The target is shikimate kinase from an unclassified Frankia, and the binder is a nanobody.

Target sequence: MTVVLVGRSGVGKSTTANVLAELTGRALVEVGDVVRSGAVQAGRSPLDHARQVIGSGDETHFVRRAIDEVRRRGPSVIVGPRLPAELAYLRRELPPVLAIGLLLPTAQRWARIARRSSAFDPAAQAVRDEIEENWGLARTLADCDWRISTVGSPRAVVVECLRHWSRFGASAAI

Starting nanobody, numbered like the target sequentially from the first residue shown: EVQLVESGGGVVQPGGSLRLSCVASRISVEDLLLAWYRQTPGNQRDWLATIVNGSITFYADSVKGRFTVSRDNAKNTVYLQMNSLRPEDTALYYCRDNFDNYWGQGTLVTVSS

Co-folded model of the target and the binder:
């Protein structure tokens, strides 16, 4: 069983994914790490690299690499698909999939990003948010099995994810 | 300061049983995301089992069906019941709250013929 976390930058998805992986003995596979590694090789920023690859029509490039990592490392928590085609591909290749969307209003997401980086630039973040929306991130979030607000405590978010995980696993065992 | 204290380790023959305890102080175990781990010298800690909210449990494949995790809120204690023990279960056993990163000191289990 594969768990996939989807969410905008600053929503808390990496923190949530890391704790989930540790509490369930799963590997953690970040699509963002695949993007960053490819960006270094291409000599581009991560965002520019992702735009180039997706714009060329290869919408599953990054998740194909993430799947290779899952097959090497075993059962995993996958974090960071953005596109509807990415989630659909994961559901086809790694069934069964539990997909959880993490939600946080823009002002709160930006506040969290700003607290972590003195280099926070709201104009640059707005451009990034728009690019991700043009990729269909809102649709990808709608296509998740569950959506969880991260307004509350990070602990409460993890507990809610584990509740859905437990119920999904029990249903699959039938 | 929050502390987790493991106990119940000992020497047992293969096929035997032990129950480990993890007692929390200064926080309710109901508020912990508590997991059991074990470690042999020179190796990374292996995750074994997790309990959340006293009824949501997860188990590693290596122990599923042999180990059971449970909670007693009145005693502020989490238990790991270990049945059908094997020599490869010999390790130092830890409980941990993975979210706030509280570790116990460990309790030694030795399974030897």
């Amino acid at each position: 069983m594969t768990v996939v976390l989807v969410g905008r930058s600053g929503v808390g998805k990496s923190t949530t994914a890391n704790v989930l992986a540790e509490l369930t003995g799963r590997a953690l596979v970040e699509v963002g790490d695949v993007v960053r590694s490819g960006a270094v090789q291409a000599g581009r920023s991560p965002l520019d690299h992702a735009r180039q690859v997706i714009g060329s029509g290869d919408e599953t490039h990054f998740v194909r690499r993430a799947i290779d990592e899952v097959r090497r490392r075993g059962p995993s928590v996958i974090v960071g698909p953005r596109l509807p085609a990415e989630l659909a591909y994961l559901r086809r290749e790694l069934p069964p999939v539990l997909a959880i969307g993490l939600l946080l209003p823009t002002a709160q997401r930006w506040a969290r990003i700003a607290r972590r980086s003195s280099a926070f630039d709201p104009a640059a973040q707005a451009v990034r948010d728009e690019i991700e929306e043009n990729w269909g991130l809102a649709r990808t979030l709608a296509d998740c099995d569950w959506r969880i607000s991260t307004v509350g405590s990070p602990r409460a978010v993890v507990v809610e994810c584990l509740r859905h995980w437990s119920r999904f696993g029990a249903s699959a065992a039938i | 300061e929050v502390q987790l204290v493991e106990s119940g380790g000992g020497v047992v023959q293969p096929g035997g049983s032990l129950r480990l305890s993890c007692v929390a102080s200064r926080i309710s175990v109901e508020d912990l995301l508590l997991a059991w781990y074990r470690q042999t010298p020179g190796n990374q800690r292996d995750w074994l089992a997790t309990i959340v909210n006293g009824s949501i449990t997860f188990y590693a494949d290596s122990v599923k069906g042999r180990f059971t995790v449970s909670r007693d809120n009145a005693k502020n204690t989490v238990y790991l019941q270990m049945n059908s023990l094997r020599p490869e279960d010999t390790a130092l056993y830890y409980c941990r709250d993975n979210f706030d990163n509280y570790w116990g000191q460990g309790t030694l289990v030795t399974v030897s013929s």

No measured affinity supports any ranking given here; the outcomes, like the structures, are computed predictions.

The first candidate carried two swaps, Asp31→Glu in CDR1 and Phe99→Ala in CDR3. It scored above the starting design and became the current lead. Residue 31 kept its backbone hydrogen bond to the target's Arg155. Phe99 had packed against Val19, Pro154, Arg155 and Val158 of the target, whereas Ala99 only grazed Arg155. Ile56 in CDR2 picked up Leu162. The loss of so much aromatic contact does not explain a gain, and the two swaps were not separated.

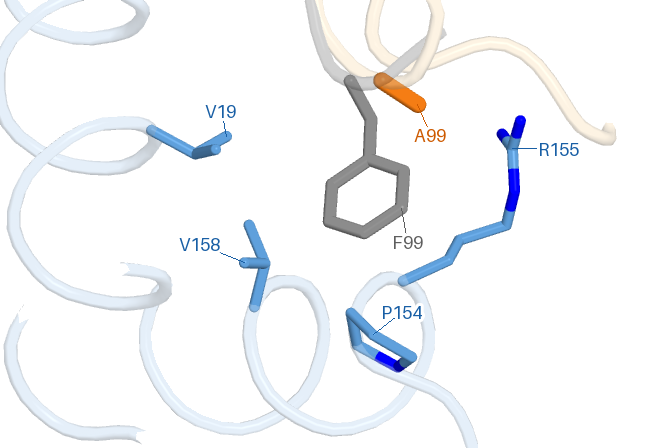
Close-up of Phe99→Ala, with the old side chain gray, the new one orange and target residues Val19, Pro154, Arg155 and Val158 blue. Here and below, any dashes link polar atoms that lie close in one sampled model; the discussion ignores those that don't recur across predictions.

Next came Leu32→Met and Leu33→Arg in CDR1, with Arg96→Tyr in CDR3. This candidate scored far below the current lead and was dropped. In the lead, Leu33 packed on the target's Leu23, Arg155 and Val158, and Arg96 formed a salt bridge with its Glu22. The variant had no reliable predicted pose, so its new contacts cannot be read. One likely problem was Arg33, which put a positive charge among nonpolar side chains and close to the target's own Arg155.

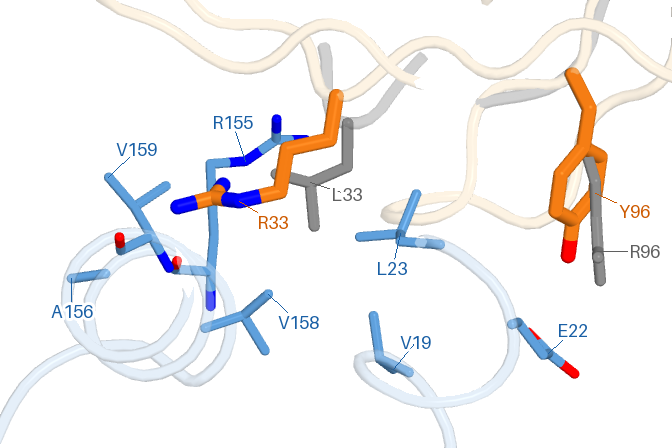
Close-up of Leu33→Arg and Arg96→Tyr, laid onto the earlier design's pose, with target residues Val19, Glu22, Leu23, Arg155, Ala156, Val158 and Val159.

Two CDR1 swaps followed, Leu32→Gly and Leu33→Phe. The pair scored below the current lead, which stayed in place. Phe33 kept the contacts of Leu33 and added Val19 and Val159 of the target. Elsewhere, the framework residues Tyr37 and Trp47 lost their hydrogen bonds to the backbone of Glu22 and Leu23, and Val52 came away from Val159. The larger ring may have fitted less well than leucine, although Gly32 could have contributed.

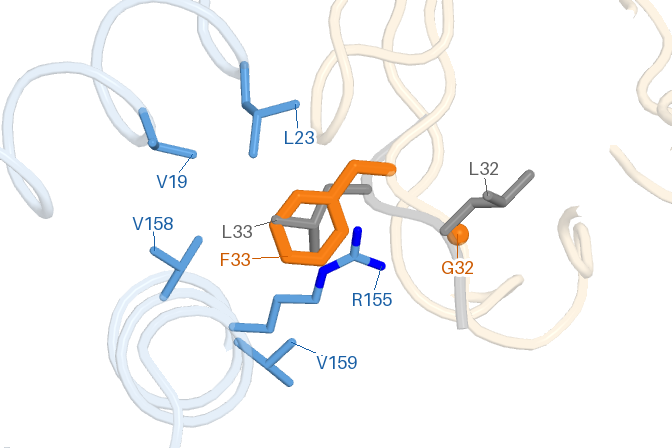
Close-up of Leu33→Phe and Leu32→Gly, with target residues Val19, Leu23, Arg155, Val158 and Val159.

A single CDR3 swap, Asn98→Ser, was then made. It scored above the current lead and replaced it. Ser98 did what Asn98 had done, hydrogen bonding to the target's Glu22 and packing on Leu23. Around it, Tyr37 exchanged its bond to the Glu22 backbone for one to the Glu22 side chain and packed there too, while Trp47 lost its bond to the Leu23 backbone. A smaller polar residue that kept the same partners may simply have fitted more easily.

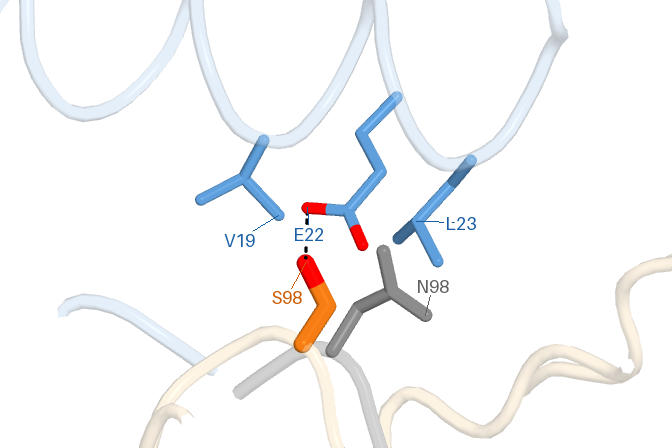
Close-up of Asn98→Ser, with target residues Val19, Glu22 and Leu23.

Leu32→Lys in CDR1 was combined with Arg96→His and Ala99→Val in CDR3. The result scored far below the current lead and was not kept. His96 made only slight contact with the target's Glu22, where Arg96 had held a salt bridge, and Val99 no more than brushed Val19. The neighboring Asp97 also lost its salt bridge with Arg155. Weaker charge pairing probably contributed, but the three swaps cannot be told apart.

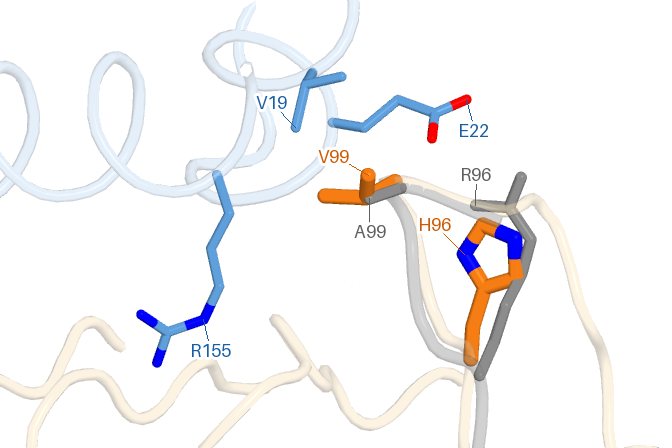
Close-up of Arg96→His and Ala99→Val, with target residues Val19, Glu22 and Arg155.

Another candidate joined Glu31→Thr in CDR1, Thr50→Ser in CDR2 and Ser98→Lys in CDR3. It scored far below the current lead, which was retained. Thr31 preserved the backbone hydrogen bond to the target's Arg155, and Ser50 preserved both the bond to the Leu23 backbone and the packing on Leu23. Lys98 formed a salt bridge with Glu22, but Arg96 lost its own bridge to that same residue. One charge pair had perhaps only replaced another; the contacts do not account for so large a drop.

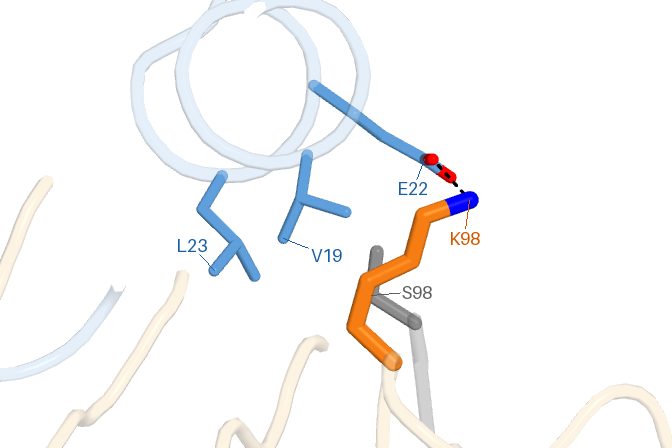
Close-up of Ser98→Lys, with target residues Val19, Glu22 and Leu23.

The next set was Leu33→Asn in CDR1 with Thr50→Met and Val52→Trp in CDR2. It, too, scored far below the current lead and was set aside. Leu33 had been packing on Leu23, Arg155 and Val158 of the target, Thr50 bonding to the Leu23 backbone, and Val52 resting on Val159 and Leu162. No trustworthy pose was predicted for the variant. Asn33 was probably too polar for its nonpolar neighbors, though the other swaps may have done as much harm.

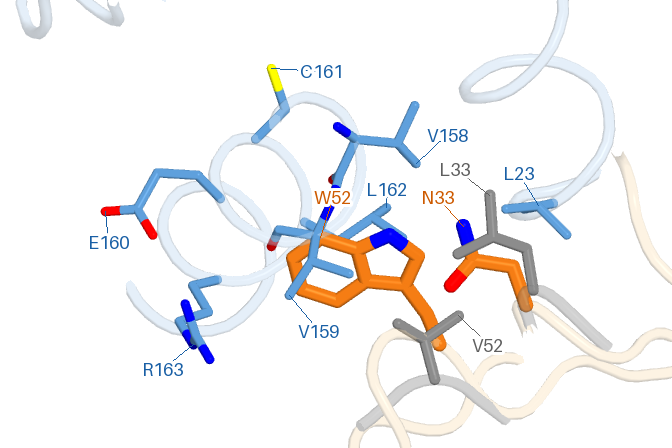
Close-up of Val52→Trp and Leu33→Asn, laid onto the earlier design's pose, with target residues Leu23, Val158, Val159, Glu160, Cys161, Leu162 and Arg163.

Gly54→Glu in CDR2 was tried with Ala99→Phe and Asp100→Glu in CDR3. This candidate scored above the current lead and took its place. Phe99 again packed on the target's Val19, Pro154, Arg155 and Val158, and Glu100 formed a salt bridge with Arg155 where Asp100 had no steady contact. Leu33 extended to Val159 and Leu162, while Glu54 touched nothing. The restored ring and the new charge pair probably both helped, but no variant separated them.

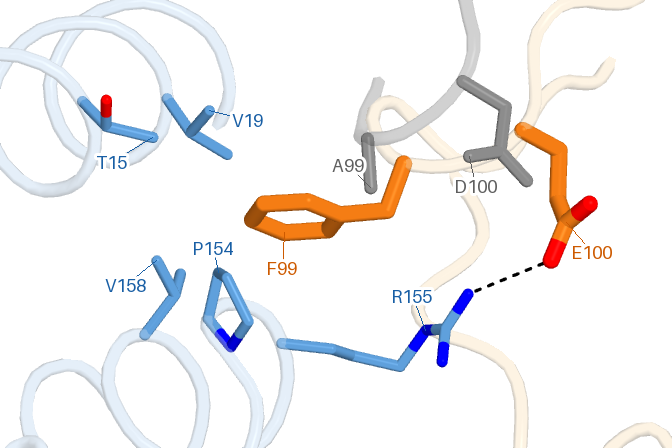
Close-up of Ala99→Phe and Asp100→Glu, with target residues Thr15, Val19, Pro154, Arg155 and Val158.

Glu31→Trp, in CDR1, was tested alone. It scored below the current lead and went no further. Both side chains made only marginal contact with the target's Arg155, so the direct contacts say little. Ser98 lost its hydrogen bond to Glu22, while Arg96 gained a salt bridge with that residue. Removing a negative charge from the neighborhood of Arg155 is a plausible reason for the decline.

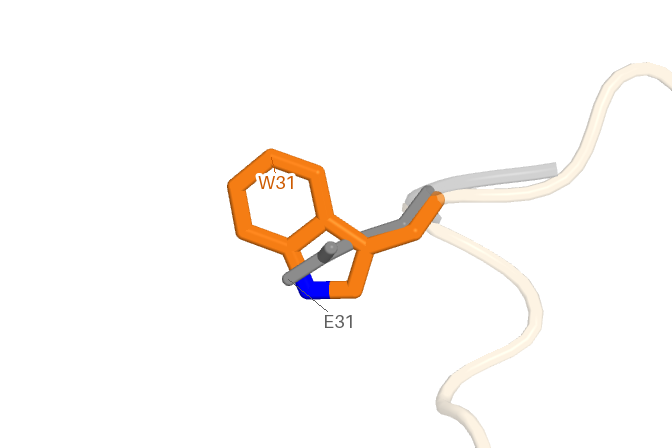
Close-up of Glu31→Trp; no target residue is close enough to be drawn.

Two CDR3 swaps, Ser98→Lys and Phe99→Gln, were made together. The candidate scored far below the current lead and was discarded. Lys98 exchanged the serine's hydrogen bond to the target's Glu22 for a salt bridge. Gln99 retained only Arg155 from the group that Phe99 had covered, losing Val19, Pro154 and Val158. A polar side chain is a poor substitute for an aromatic one on such a surface, which may explain part of the fall.

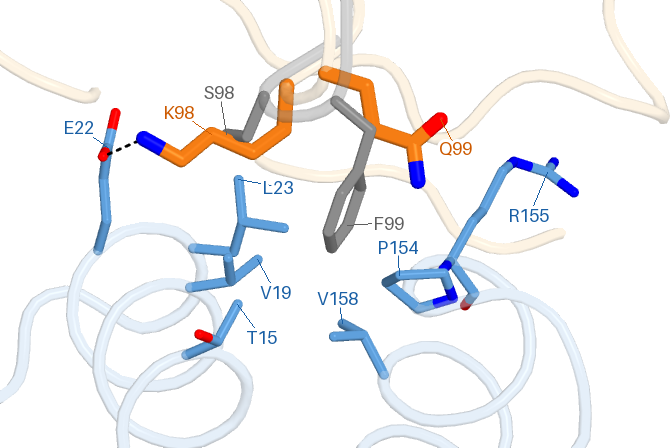
Close-up of Phe99→Gln and Ser98→Lys, with target residues Thr15, Val19, Glu22, Leu23, Pro154, Arg155 and Val158.

Ile56→Phe, in CDR2, was another lone swap. It scored far below the current lead, which was unchanged. Ile56 had packed on the target's Arg163 and Ser166; Phe56 kept Ser166, left Arg163 and reached Leu162 and Trp165. Trp47 also let go of Glu22. The added bulk may have been hard to accommodate, but these contacts do not explain the size of the drop.

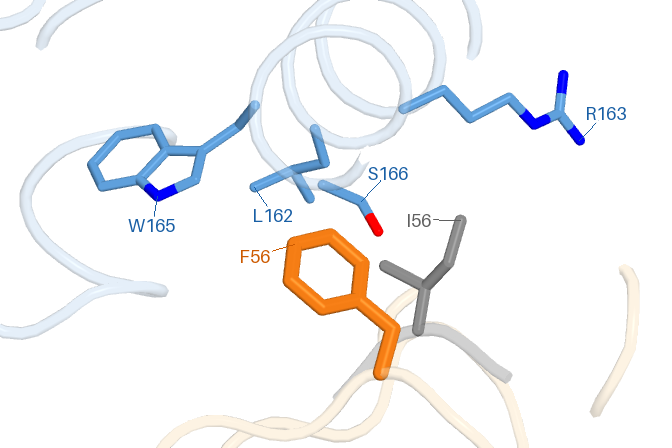
Close-up of Ile56→Phe, with target residues Leu162, Arg163, Trp165 and Ser166.

Thr50→Ile and Phe58→Met, both in CDR2, were joined by Phe99→Trp in CDR3. The trio scored far below the current lead and was rejected. Thr50 had bonded to the target's Leu23 backbone, Phe58 had packed on Thr24, Leu162 and Trp165, and Phe99 had covered Val19, Pro154, Arg155 and Val158. The variant's pose was too uncertain to interpret. Ile50 could not have made the threonine's side-chain hydrogen bond, which is one possible cause among several.

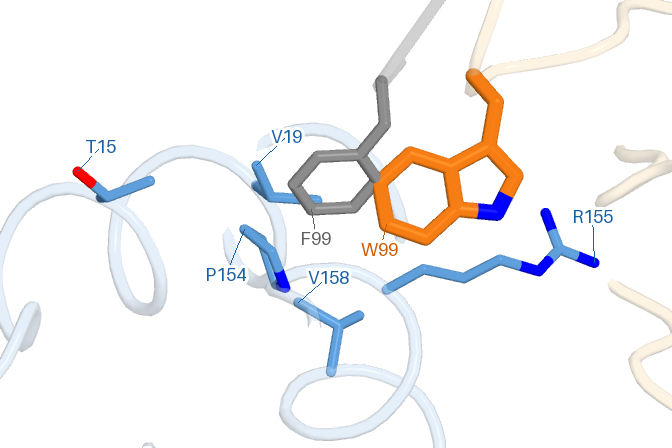
Close-up of Phe99→Trp, with target residues Thr15, Val19, Pro154, Arg155 and Val158.

Phe99→Ile was then made by itself in CDR3. It scored far below the current lead and was not adopted. Ile99 still packed on Pro154, Arg155 and Val158 of the target but lost Val19. Backbone hydrogen bonds to Arg155 appeared from residues 30, 31 and 32, yet Asp97 lost its salt bridge with that arginine. The smaller, non-aromatic side chain probably filled the site less completely.

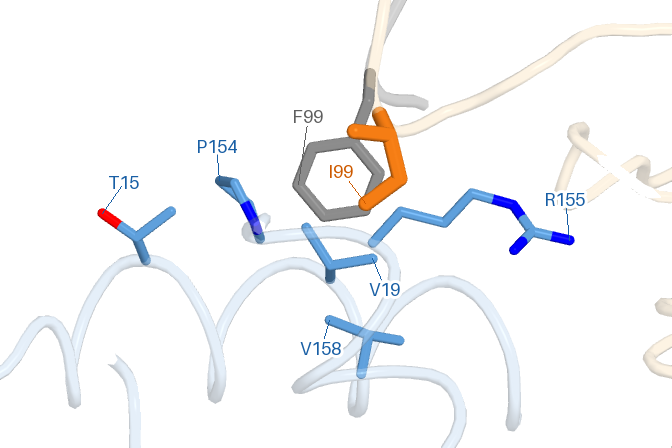
Close-up of Phe99→Ile, with target residues Thr15, Val19, Pro154, Arg155 and Val158.

Leu33→Arg in CDR1, Thr50→Asp in CDR2 and Phe99→His in CDR3 formed the next candidate. It scored far below the current lead and was abandoned. Leu33 had by now been packing on the target's Leu23, Arg155, Val158, Val159 and Leu162. The prediction gave no dependable pose to compare with it. Arg33 again placed a positive charge near Arg155 and among nonpolar side chains, a likely but unproven source of trouble.

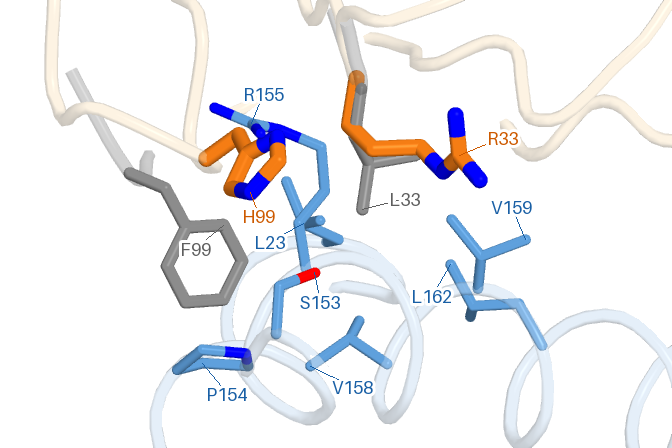
Close-up of Leu33→Arg and Phe99→His, laid onto the earlier design's pose, with target residues Leu23, Ser153, Pro154, Arg155, Val158, Val159 and Leu162.

Ser28→Ala in CDR1 was combined with Asn53→Thr and Ser55→Asp in CDR2. The candidate scored level with the current lead and did not displace it. None of the three positions had steady contact with the target before or after the swaps, which fits the absence of any clear effect.

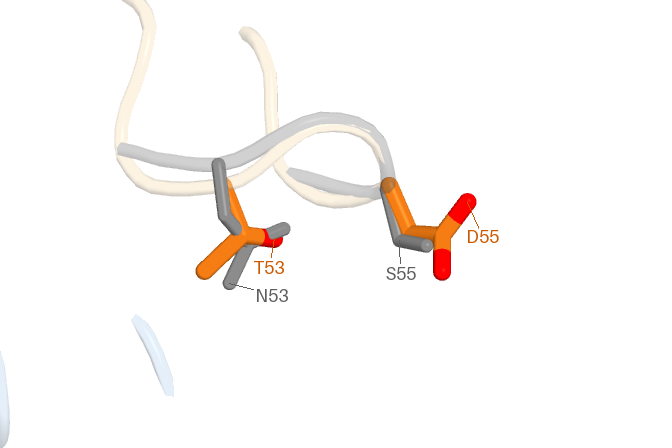
Close-up of Asn53→Thr and Ser55→Asp; no target residue is close enough to be drawn.

Phe99→Met, again a lone CDR3 swap, scored below the current lead, which stayed. Met99 held on to Val19, Pro154 and Arg155 of the target but lost Val158. Leu33 came off Arg155 and Ser98 lost its hydrogen bond to Glu22, although Arg96 gained a salt bridge there. Methionine is nonpolar but has no aromatic ring, which may be why it fell short.

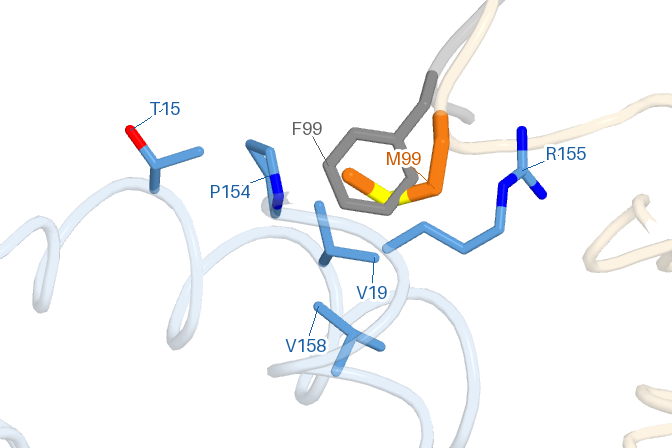
Close-up of Phe99→Met, with target residues Thr15, Val19, Pro154, Arg155 and Val158.

The best design overall was therefore the candidate that introduced Glu54, Phe99 and Glu100, on top of the earlier Glu31 and Ser98. It scored far above the starting design.

Final nanobody: EVQLVESGGGVVQPGGSLRLSCVASRISVEELLLAWYRQTPGNQRDWLATIVNESITFYADSVKGRFTVSRDNAKNTVYLQMNSLRPEDTALYYCRDSFENYWGQGTLVTVSS

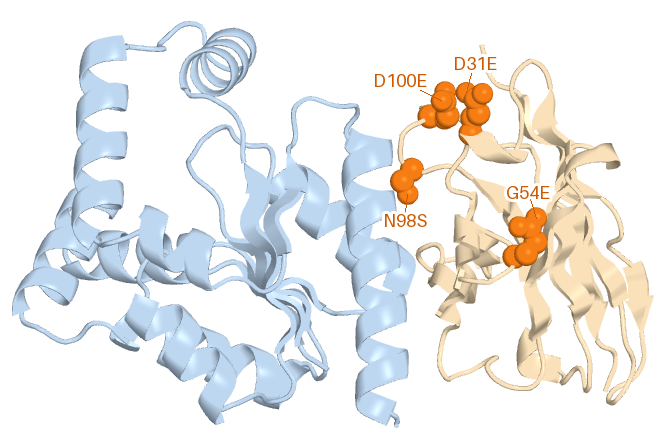
The whole final complex, target pale blue and binder pale orange, with the side chains that differ from the start as orange spheres.

For this target, the predictions favor a nonpolar center ringed by well-placed charge. Position 99 is best filled by phenylalanine, which packs on Val19, Pro154, Arg155 and Val158. In the final background, isoleucine and methionine each scored lower alone, and glutamine, tryptophan and histidine did so in company. Alanine was tolerated earlier, beside another swap, so the preference may depend on context. Leucine is favored at 33, since arginine, asparagine and phenylalanine all accompanied declines, though never alone.

Around Arg155, the predictions favor acidic side chains: Asp97 and Glu100 pair with it, and glutamate at 31 outscored tryptophan. Facing Glu22, a small polar residue suits position 98; serine improved on asparagine alone, while lysine appeared only in combinations that fell far. A salt bridge from Arg96 to Glu22 is no reliable goal, because it returned in two lower-scoring variants.

In CDR2, Ile56 is preferred to phenylalanine, and Thr50 is best left to bond with the Leu23 backbone, although its replacements were always tested with other swaps. Phe58 packs on Thr24, Leu162 and Trp165, but its one replacement was not isolated. The changes to avoid are positive or polar side chains at 33, loss of the aromatic ring at 99 and extra bulk at 56. Positions 28, 53 and 55 appear to matter little.